# Editing a nanobody against a Corynebacterium DUF3558 family protein

The target, a DUF3558 family protein from Corynebacterium: MGKRILSAIAAITTAALLSSCAPATSQAPETDTDVAATTQTELPPGFYLGEEFIEIGEFNPNKVELIDLCEEIPDEVLLEAGMINNGTGGIEGSESIICTLRAQEKTLSKGDFSLISDALTKQVFQDNDLIIEPRLTKTVPGSFFYAFPSDNASCFIATETSQGLISVVYDNPFTGAPQEDLCHPALKALESIYFQLRGK

The starting nanobody, numbered sequentially along the chain: QVQLQESGGGLVQAGGSLRLSCAVSGITDPNWFAYWYRQAPGKQRELVAIIRSKDSTSYADSAKGRFTISRDNTKNTVYLQMDNLKPEDTAVYYCNARVQVHEYWGQGTQVTVSS

The two are predicted to dock like this:
Amino acid sequence: MGKRILSAIAAITTAALLSSCAPATSQAPETDTDVAATTQTELPPGFYLGEEFIEIGEFNPNKVELIDLCEEIPDEVLLEAGMINNGTGGIEGSESIICTLRAQEKTLSKGDFSLISDALTKQVFQDNDLIIEPRLTKTVPGSFFYAFPSDNASCFIATETSQGLISVVYDNPFTGAPQEDLCHPALKALESIYFQLRGK
Amino acid sequence: QVQLQESGGGLVQAGGSLRLSCAVSGITDPNWFAYWYRQAPGKQRELVAIIRSKDSTSYADSAKGRFTISRDNTKNTVYLQMDNLKPEDTAVYYCNARVQVHEYWGQGTQVTVSS
């Protein structure tokens, strides 16, 4: 087991009650509890959006509720990830919600990021030969890169979650940069979002 | 089934204007990306303009300031307004739409700019 400031554990506590008891966490004093107080196993792969823990992993594509990622991810998280949110939210469609954000870093300032929520599975990208393998080390569990053959100026990274597929894309169509160079900003943005929201 | 149909090409004098249209049928989701490409004889196809979600746009340097991509989501139609045309703009112009994992191409429309 290893440490929380979490705390967690708040503590500790405690226990409740009645006849009744709290789960293996505590009464505590609300002290332990970034999910967990700590004596507990680590969280499964996943991250928080508000109160809800979104687990990484396979999902049922027929039971997805799409997420407006520009609305649900706090602006300070997006900014730390290198994206400037103009506050207008995503365009909601029946099959996806997509929002576009400006890149903060000056060397990327001519490009855009987009956040995509949809119900596509990784298998769909495999079946359409869209998955690519740039030479970049991925740290978000289950993540994969994809790109479209006619679009040499963007790179996507995605991961499957209990709420569907989440993708980050960086596009900069007119720089002449190799496509792999566009994958690195997308990767950094996804990693930043994931690890920030996982730490809640 | 998604289909794309370009129109609006033709012969025009240098300095003139044309408006290309790309009618997209079979798309029901507003979240689709559209692209204009062109291919001059003996050259590779090149990207000219993109319109993304929320109508964010980008242009090739050769088009910037002269060409404008736009979209009417109520008609599912993408436009390329081309102003101050030059002989080097002579090409077949293709629209491309991407809907989730699928991309679709129109047949192309010829633009010829005489000097």
């Amino acid at each position: 087991m290893g440490k929380r400031i979490l705390s967690a554990i708040a503590a500790i506590t405690t226990a409740a009650l009645l006849s009744s008891c709290a789960p293996a966490t505590s009464q505590a004093p609300e002290t332990d509890t970034d999910v967990a107080a700590t004596t507990q196993t680590e969280l499964p792969p996943g991250f928080y959006l508000g109160e809800e823990f979104i687990e990484i992993g396979e999902f049922n594509p027929n039971k997805v509720e799409l997420i407006d990622l520009c609305e649900e991810i706090p602006d300070e998280v997006l900014l730390e990830a290198g994206m400037i949110n103009n506050g207008t939210g995503g365009i909601e469609g029946s099959e996806s919600i997509i929002c576009t954000l400006r890149a903060q870093e000056k060397t990327l300032s001519k490009g855009d990021f987009s956040l995509i929520s949809d119900a596509l599975t990784k298998q769909v990208f495999q079946d359409n030969d869209l998955i690519i393998e740039p030479r970049l080390t991925k740290t978000v569990p289950g993540s994969f890169f994809y790109a479209f053959p006619s679009d040499n100026a963007s790179c996507f990274i995605a991961t499957e979650t209990s709420q569907g597929l989440i993708s980050v894309v960086y596009d900069n169509p007119f720089t002449g940069a190799p496509q792999e160079d566009l994958c690195h900003p997308a990767l950094k943005a996804l990693e930043s979002i994931y690890f920030q929201l996982r730490g809640k | 089934q998604v289909q794309l149909q370009e129109s609006g090409g033709g012969l025009v004098q240098a300095g003139g204007s044309l408006r290309l249209s790309c009618a997209v049928s079979g798309i029901t989701d507003p979240n689709w990306f559209a692209y204009w490409y062109r291919q001059a004889p003996g050259k590779q196809r090149e990207l000219v303009a993109i319109i993304r979600s929320k109508d964010s746009t980008s242009y090739a340097d050769s088009a910037k300031g002269r060409f404008t991509i736009s979209r009417d989501n109520t008609k599912n139609t993408v436009y390329l307004q081309m102003d101050n045309l030059k002989p080097e703009d002579t090409a077949v112009y293709y629209c491309n739409a991407r809907v989730q994992v699928h991309e679709y191409w129109g047949q192309g429309t010829q633009v010829t700019v005489s000097s």

All structures and binding changes here came from computer predictions, not lab measurements.

## Step 1: S53->W, S56->Y and R98->L

Together, these edits left predicted affinity about the same. In CDR2, W53 and Y56 reached more of the target, hydrogen bonding to its T100, R102 and D112. In CDR3, L98 still touched target F148 but gave up the salt bridge to D151. Gains and losses may have cancelled, and the starting design remained the template.

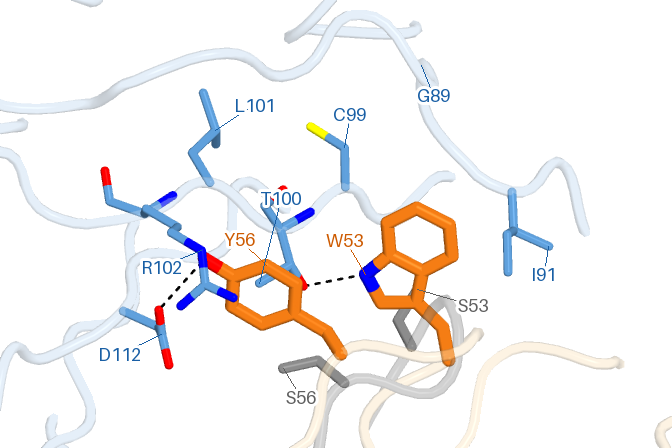
S53->W and S56->Y near target I91, T100, R102 and D112, with old side chains gray, new ones orange and target residues blue. These views use one predicted model apiece and draw its polar contacts as dashes; the text counts only contacts that most of the models share.

## Step 2: D29->T and H102->L

This pair was predicted to impair binding and was dropped. Despite sitting near the like charge of target E95, D29 in CDR1 had hydrogen bonded to that residue's backbone and rested against G93. T29 merely grazed G93. Binder position 102 was peripheral before and after, making D29 the likelier loss.

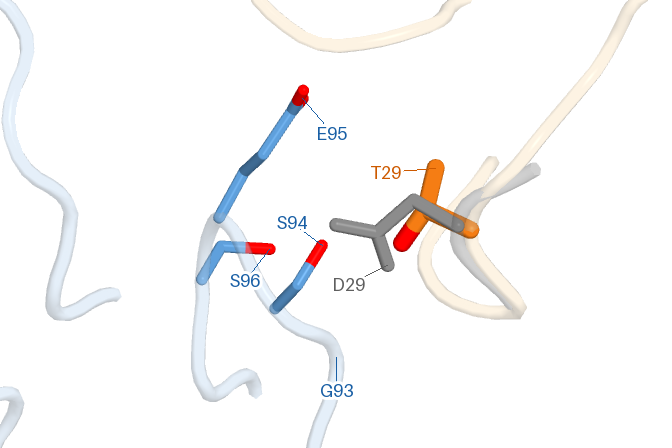
D29->T beside target G93, S94, E95 and S96.

## Step 3: P30->S, S53->P and Q100->L

Predicted binding hardly moved, so the template stayed. S30 loosened CDR1's fit against target I91 and G93, and P53 lost serine's hydrogen bond to the backbone of target I98. In CDR3, L100 lay against target E95 and L120, as glutamine had.

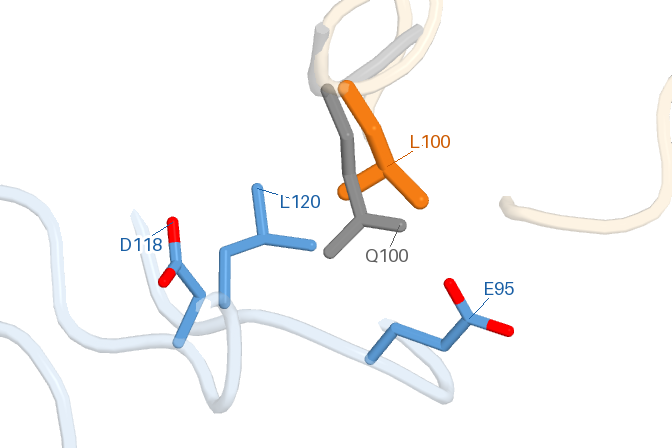
Q100->L with target E95, D118 and L120.

## Step 4: F33->W and S53->P

With these edits, the nanobody was predicted to bind more tightly, and it became the template. F33 in CDR1 had scarcely reached target I98, whereas the larger tryptophan covered both I98 and I116, plausibly burying more hydrophobic surface. P53 also sat against target I98, with its backbone hydrogen bonded to T100. Neither edit was tested alone.

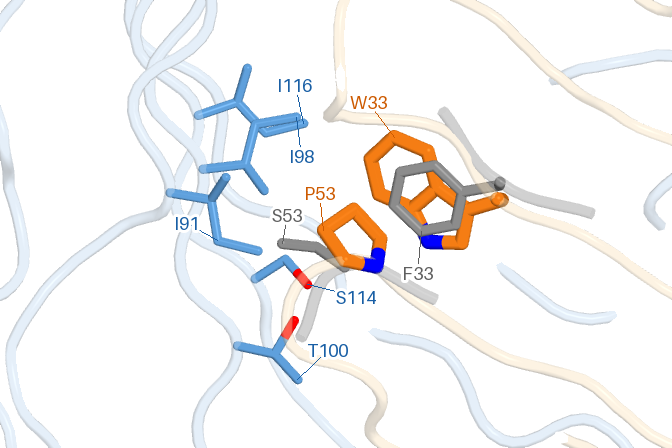
F33->W and S53->P among target I91, I98, T100 and I116.

## Step 5: N31->Y

Tyrosine here was expected to reduce affinity and was rejected. N31 had nestled against target I91 and I98, hydrogen bonding to S96 and the I91 backbone. Y31 kept only contact with I91, and binder D29, P30 and W33 lost contacts too. The ring was probably too bulky for this snug site.

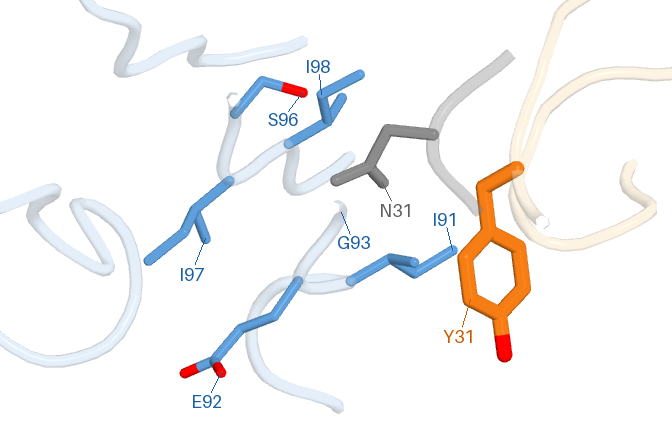
N31->Y by target I91, S96 and I98.

## Step 6: Y59->F

Removing this CDR2 hydroxyl made no real difference to predicted affinity, and Y59 stayed. Either ring only brushed target F174, suggesting that little depended on the hydroxyl.

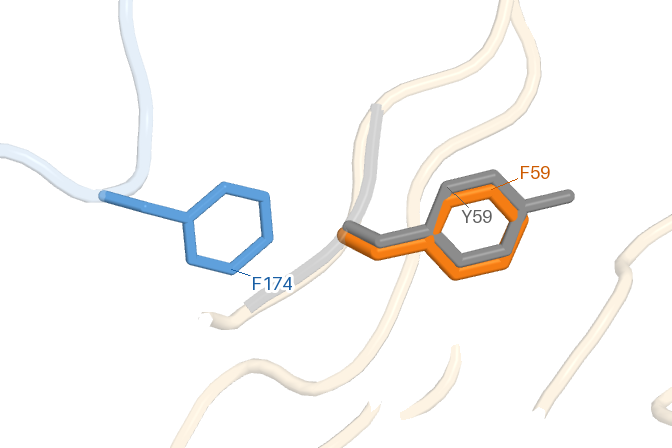
Y59->F next to target F174.

## Step 7: D29->S, N31->Q and E103->D

Predicted affinity was lower for this trio, which was discarded. Q31 still hydrogen bonded to target S96, but its longer side chain shifted from the backbone of I91 to that of I98. S29 lost the bond to the target's E95 backbone. In CDR3, the shorter D103 held target S150 but no longer reached F148. Any of these could have contributed.

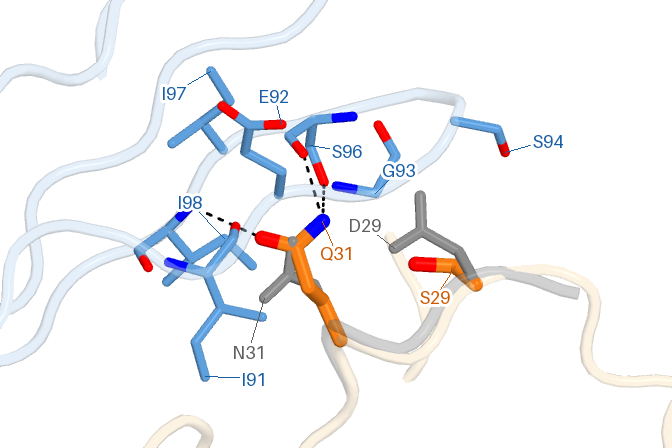
D29->S and N31->Q along target I91, G93, S96 and I98.

## Step 8: Y35->K

This CDR1 edit was predicted to be roughly neutral for binding and was not kept. A hydrogen bond to target D151 became a salt bridge, perhaps a fair trade given the cost of stripping water from charged groups.

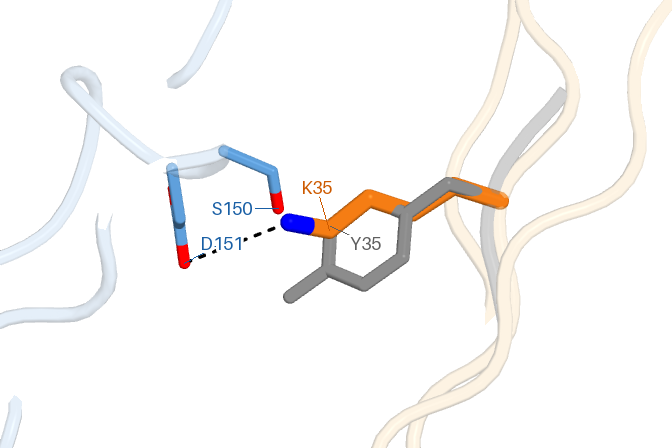
Y35->K with target S150 and D151.

## Step 9: R98->I

Isoleucine was predicted to improve binding and joined the template. Binder R98 had leaned on target F148 and F156, without the D151 salt bridge of the starting design. Its replacement fitted against F148 and D151, while binder E103 gained a bond to the target's S150 backbone and D29 bonded to S96. A compact, uncharged residue may suit this partly aromatic surface, though leucine had brought no net gain alongside the other edits of step 1.

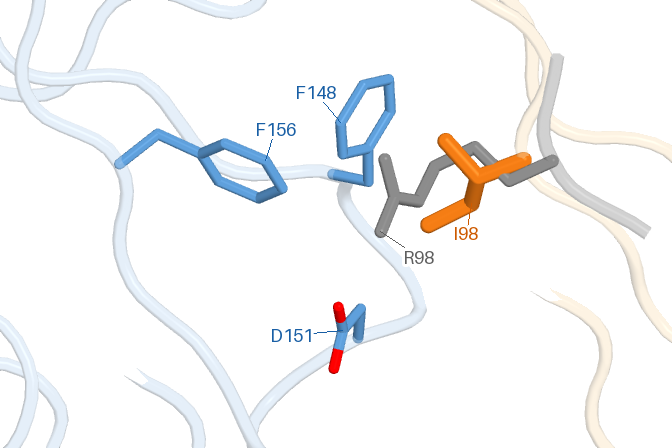
R98->I amid target F148, D151 and F156.

## Step 10: V99->Y

The predicted effect on binding was negligible, leaving the template as it was. V99 in CDR3 had no lasting contact, and tyrosine only skimmed target E95. Binder D29 swapped its hydrogen bonding from target S96 to the S94 backbone.

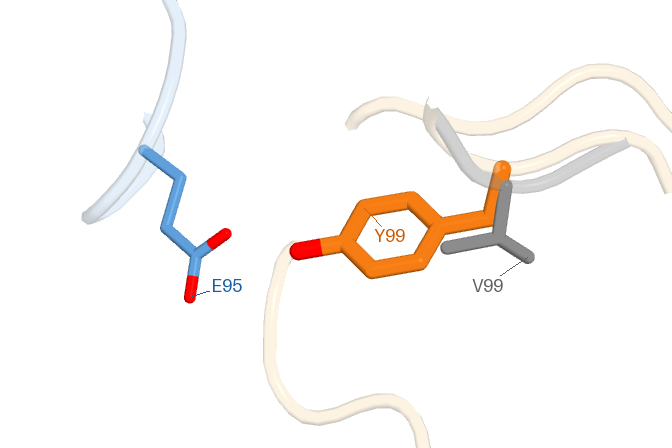
V99->Y near target E95.

## Step 11: P30->I, N31->Y and E103->R

This variant was predicted to bind more weakly and was set aside. I30 lost touch with target G93, and Y31 had no stable contact. R103 formed a salt bridge with target D151 but abandoned F148 and S150. Step 5 suggested that Y31 explained at least part of the decline.

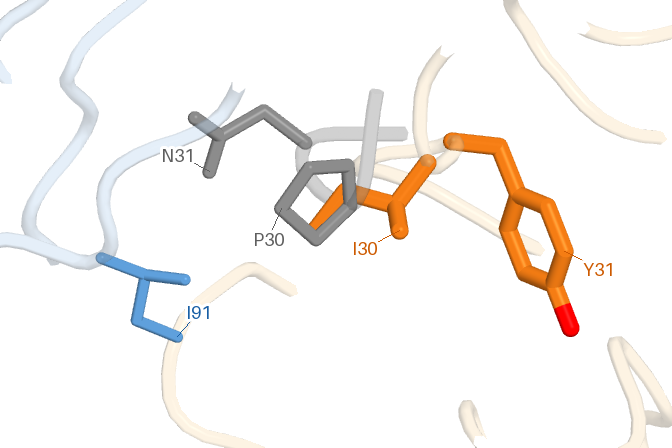
P30->I and N31->Y by target I91, with the old binder laid onto the new pose.

## Step 12: R52->Y

This single edit was expected to reduce affinity sharply, so arginine stayed. From CDR2, R52 had formed salt bridges with target D112 and D171. Tyrosine could hydrogen bond to D171 but offered no positive charge, which likely left the acidic pair poorly compensated. Neighboring binder residues P53 and K54 also lost hydrogen bonds.

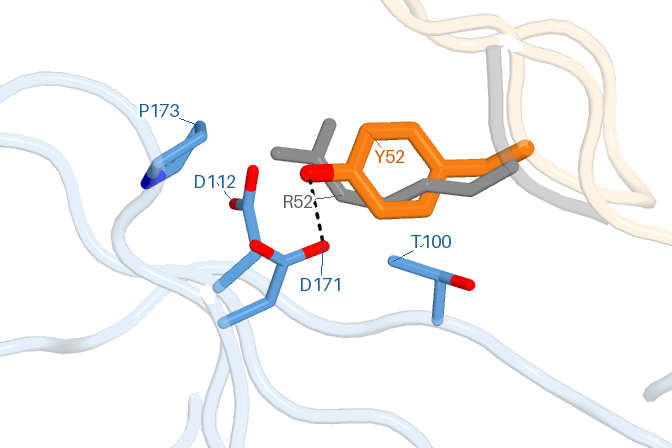
R52->Y facing target D112 and D171.

## Step 13: K54->G, I98->Q and Q100->G

Predicted affinity held about level, and the edits were not adopted. In CDR2, G54 gave up lysine's hydrogen bonds to target T88 and G89. Binder Q98 kept contact with target F148 and bonded to D151, while G100 largely withdrew from E95 and L120. The lost contacts were either dispensable or offset.

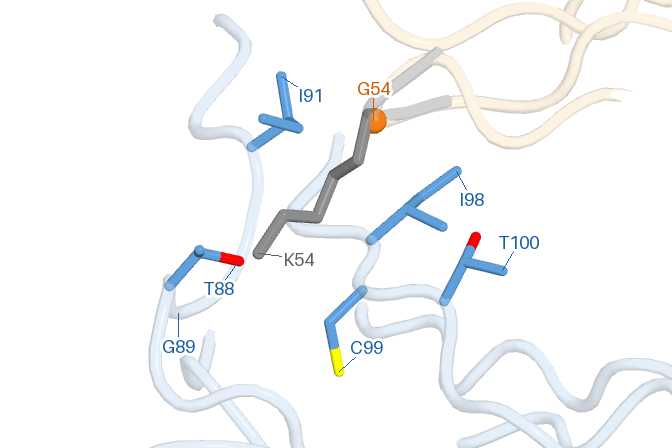
K54->G near target T88, G89 and I91.

## Step 14: K54->G, V99->Y and Q100->L

This combination was expected to enhance affinity and became the template. G54 again shed its hydrogen bonds, Y99 grazed target E95, and L100 lay against E95 and L120. Binder D29 now bonded to target S94 in place of S96, clear of E95's charge. Leucine may suit target L120, but each edit had already appeared in a neutral step, and the contacts did not fully explain the gain.

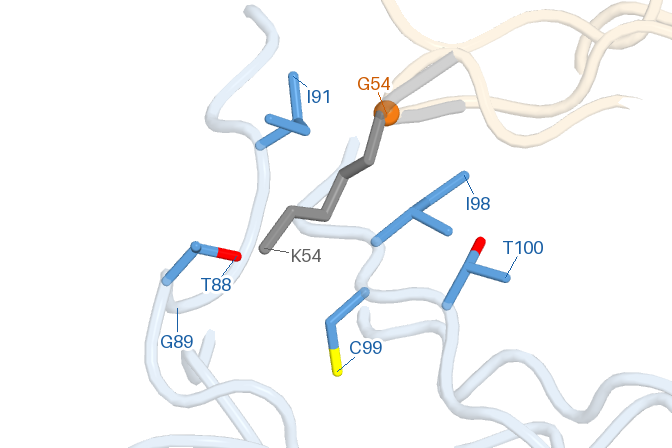
K54->G with target T88, G89, I91 and C99.

## Step 15: W33->E, Y59->W and Y99->N

Predicted affinity was far lower after these edits, and the template was retained. E33 made no lasting contact where tryptophan had covered target I98 and I116. Binder positions 59 and 99 stayed marginal, so putting a charge in place of that hydrophobic ring was the likeliest cause.

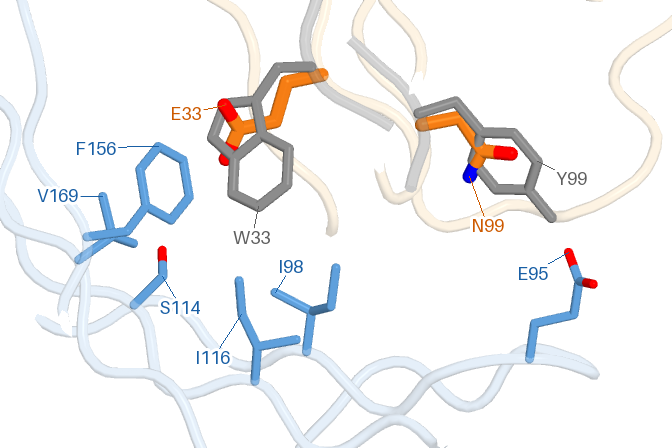
W33->E and Y99->N with target E95, I98 and I116.

## The final design

The best design came from step 14, carried F33->W, S53->P, K54->G, R98->I, V99->Y and Q100->L, and was predicted to bind far more tightly than the start.

Its sequence: QVQLQESGGGLVQAGGSLRLSCAVSGITDPNWWAYWYRQAPGKQRELVAIIRPGDSTSYADSAKGRFTISRDNTKNTVYLQMDNLKPEDTAVYYCNAIYLVHEYWGQGTQVTVSS

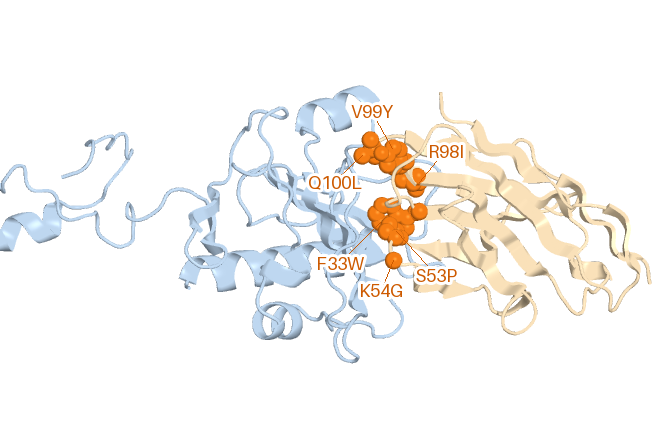
The final complex, with the target pale blue, the binder pale orange and side chains that differ from the start as orange spheres.

## What this target wants

The predictions favored arginine at binder position 52, facing target D112 and D171, and a small amide at 31, bonding to target S96 and the I91 backbone. Isoleucine at 98 was preferred to arginine beside target F148. Evidence from combined edits supported a large aromatic at 33 over target I98 and I116, with proline at 53, and keeping D29, P30 and E103. The G54, Y99 and L100 set helped as a group.

Binder V101 rested on target V124, F125, N128 and L130, and framework L47 and A60 on F174, but these hydrophobic positions were never varied.

The predictions argued against a bulky ring at binder position 31, removing the charge at 52 and, less directly, an acid at 33. Extra contacts or a new salt bridge did not by themselves ensure higher predicted affinity.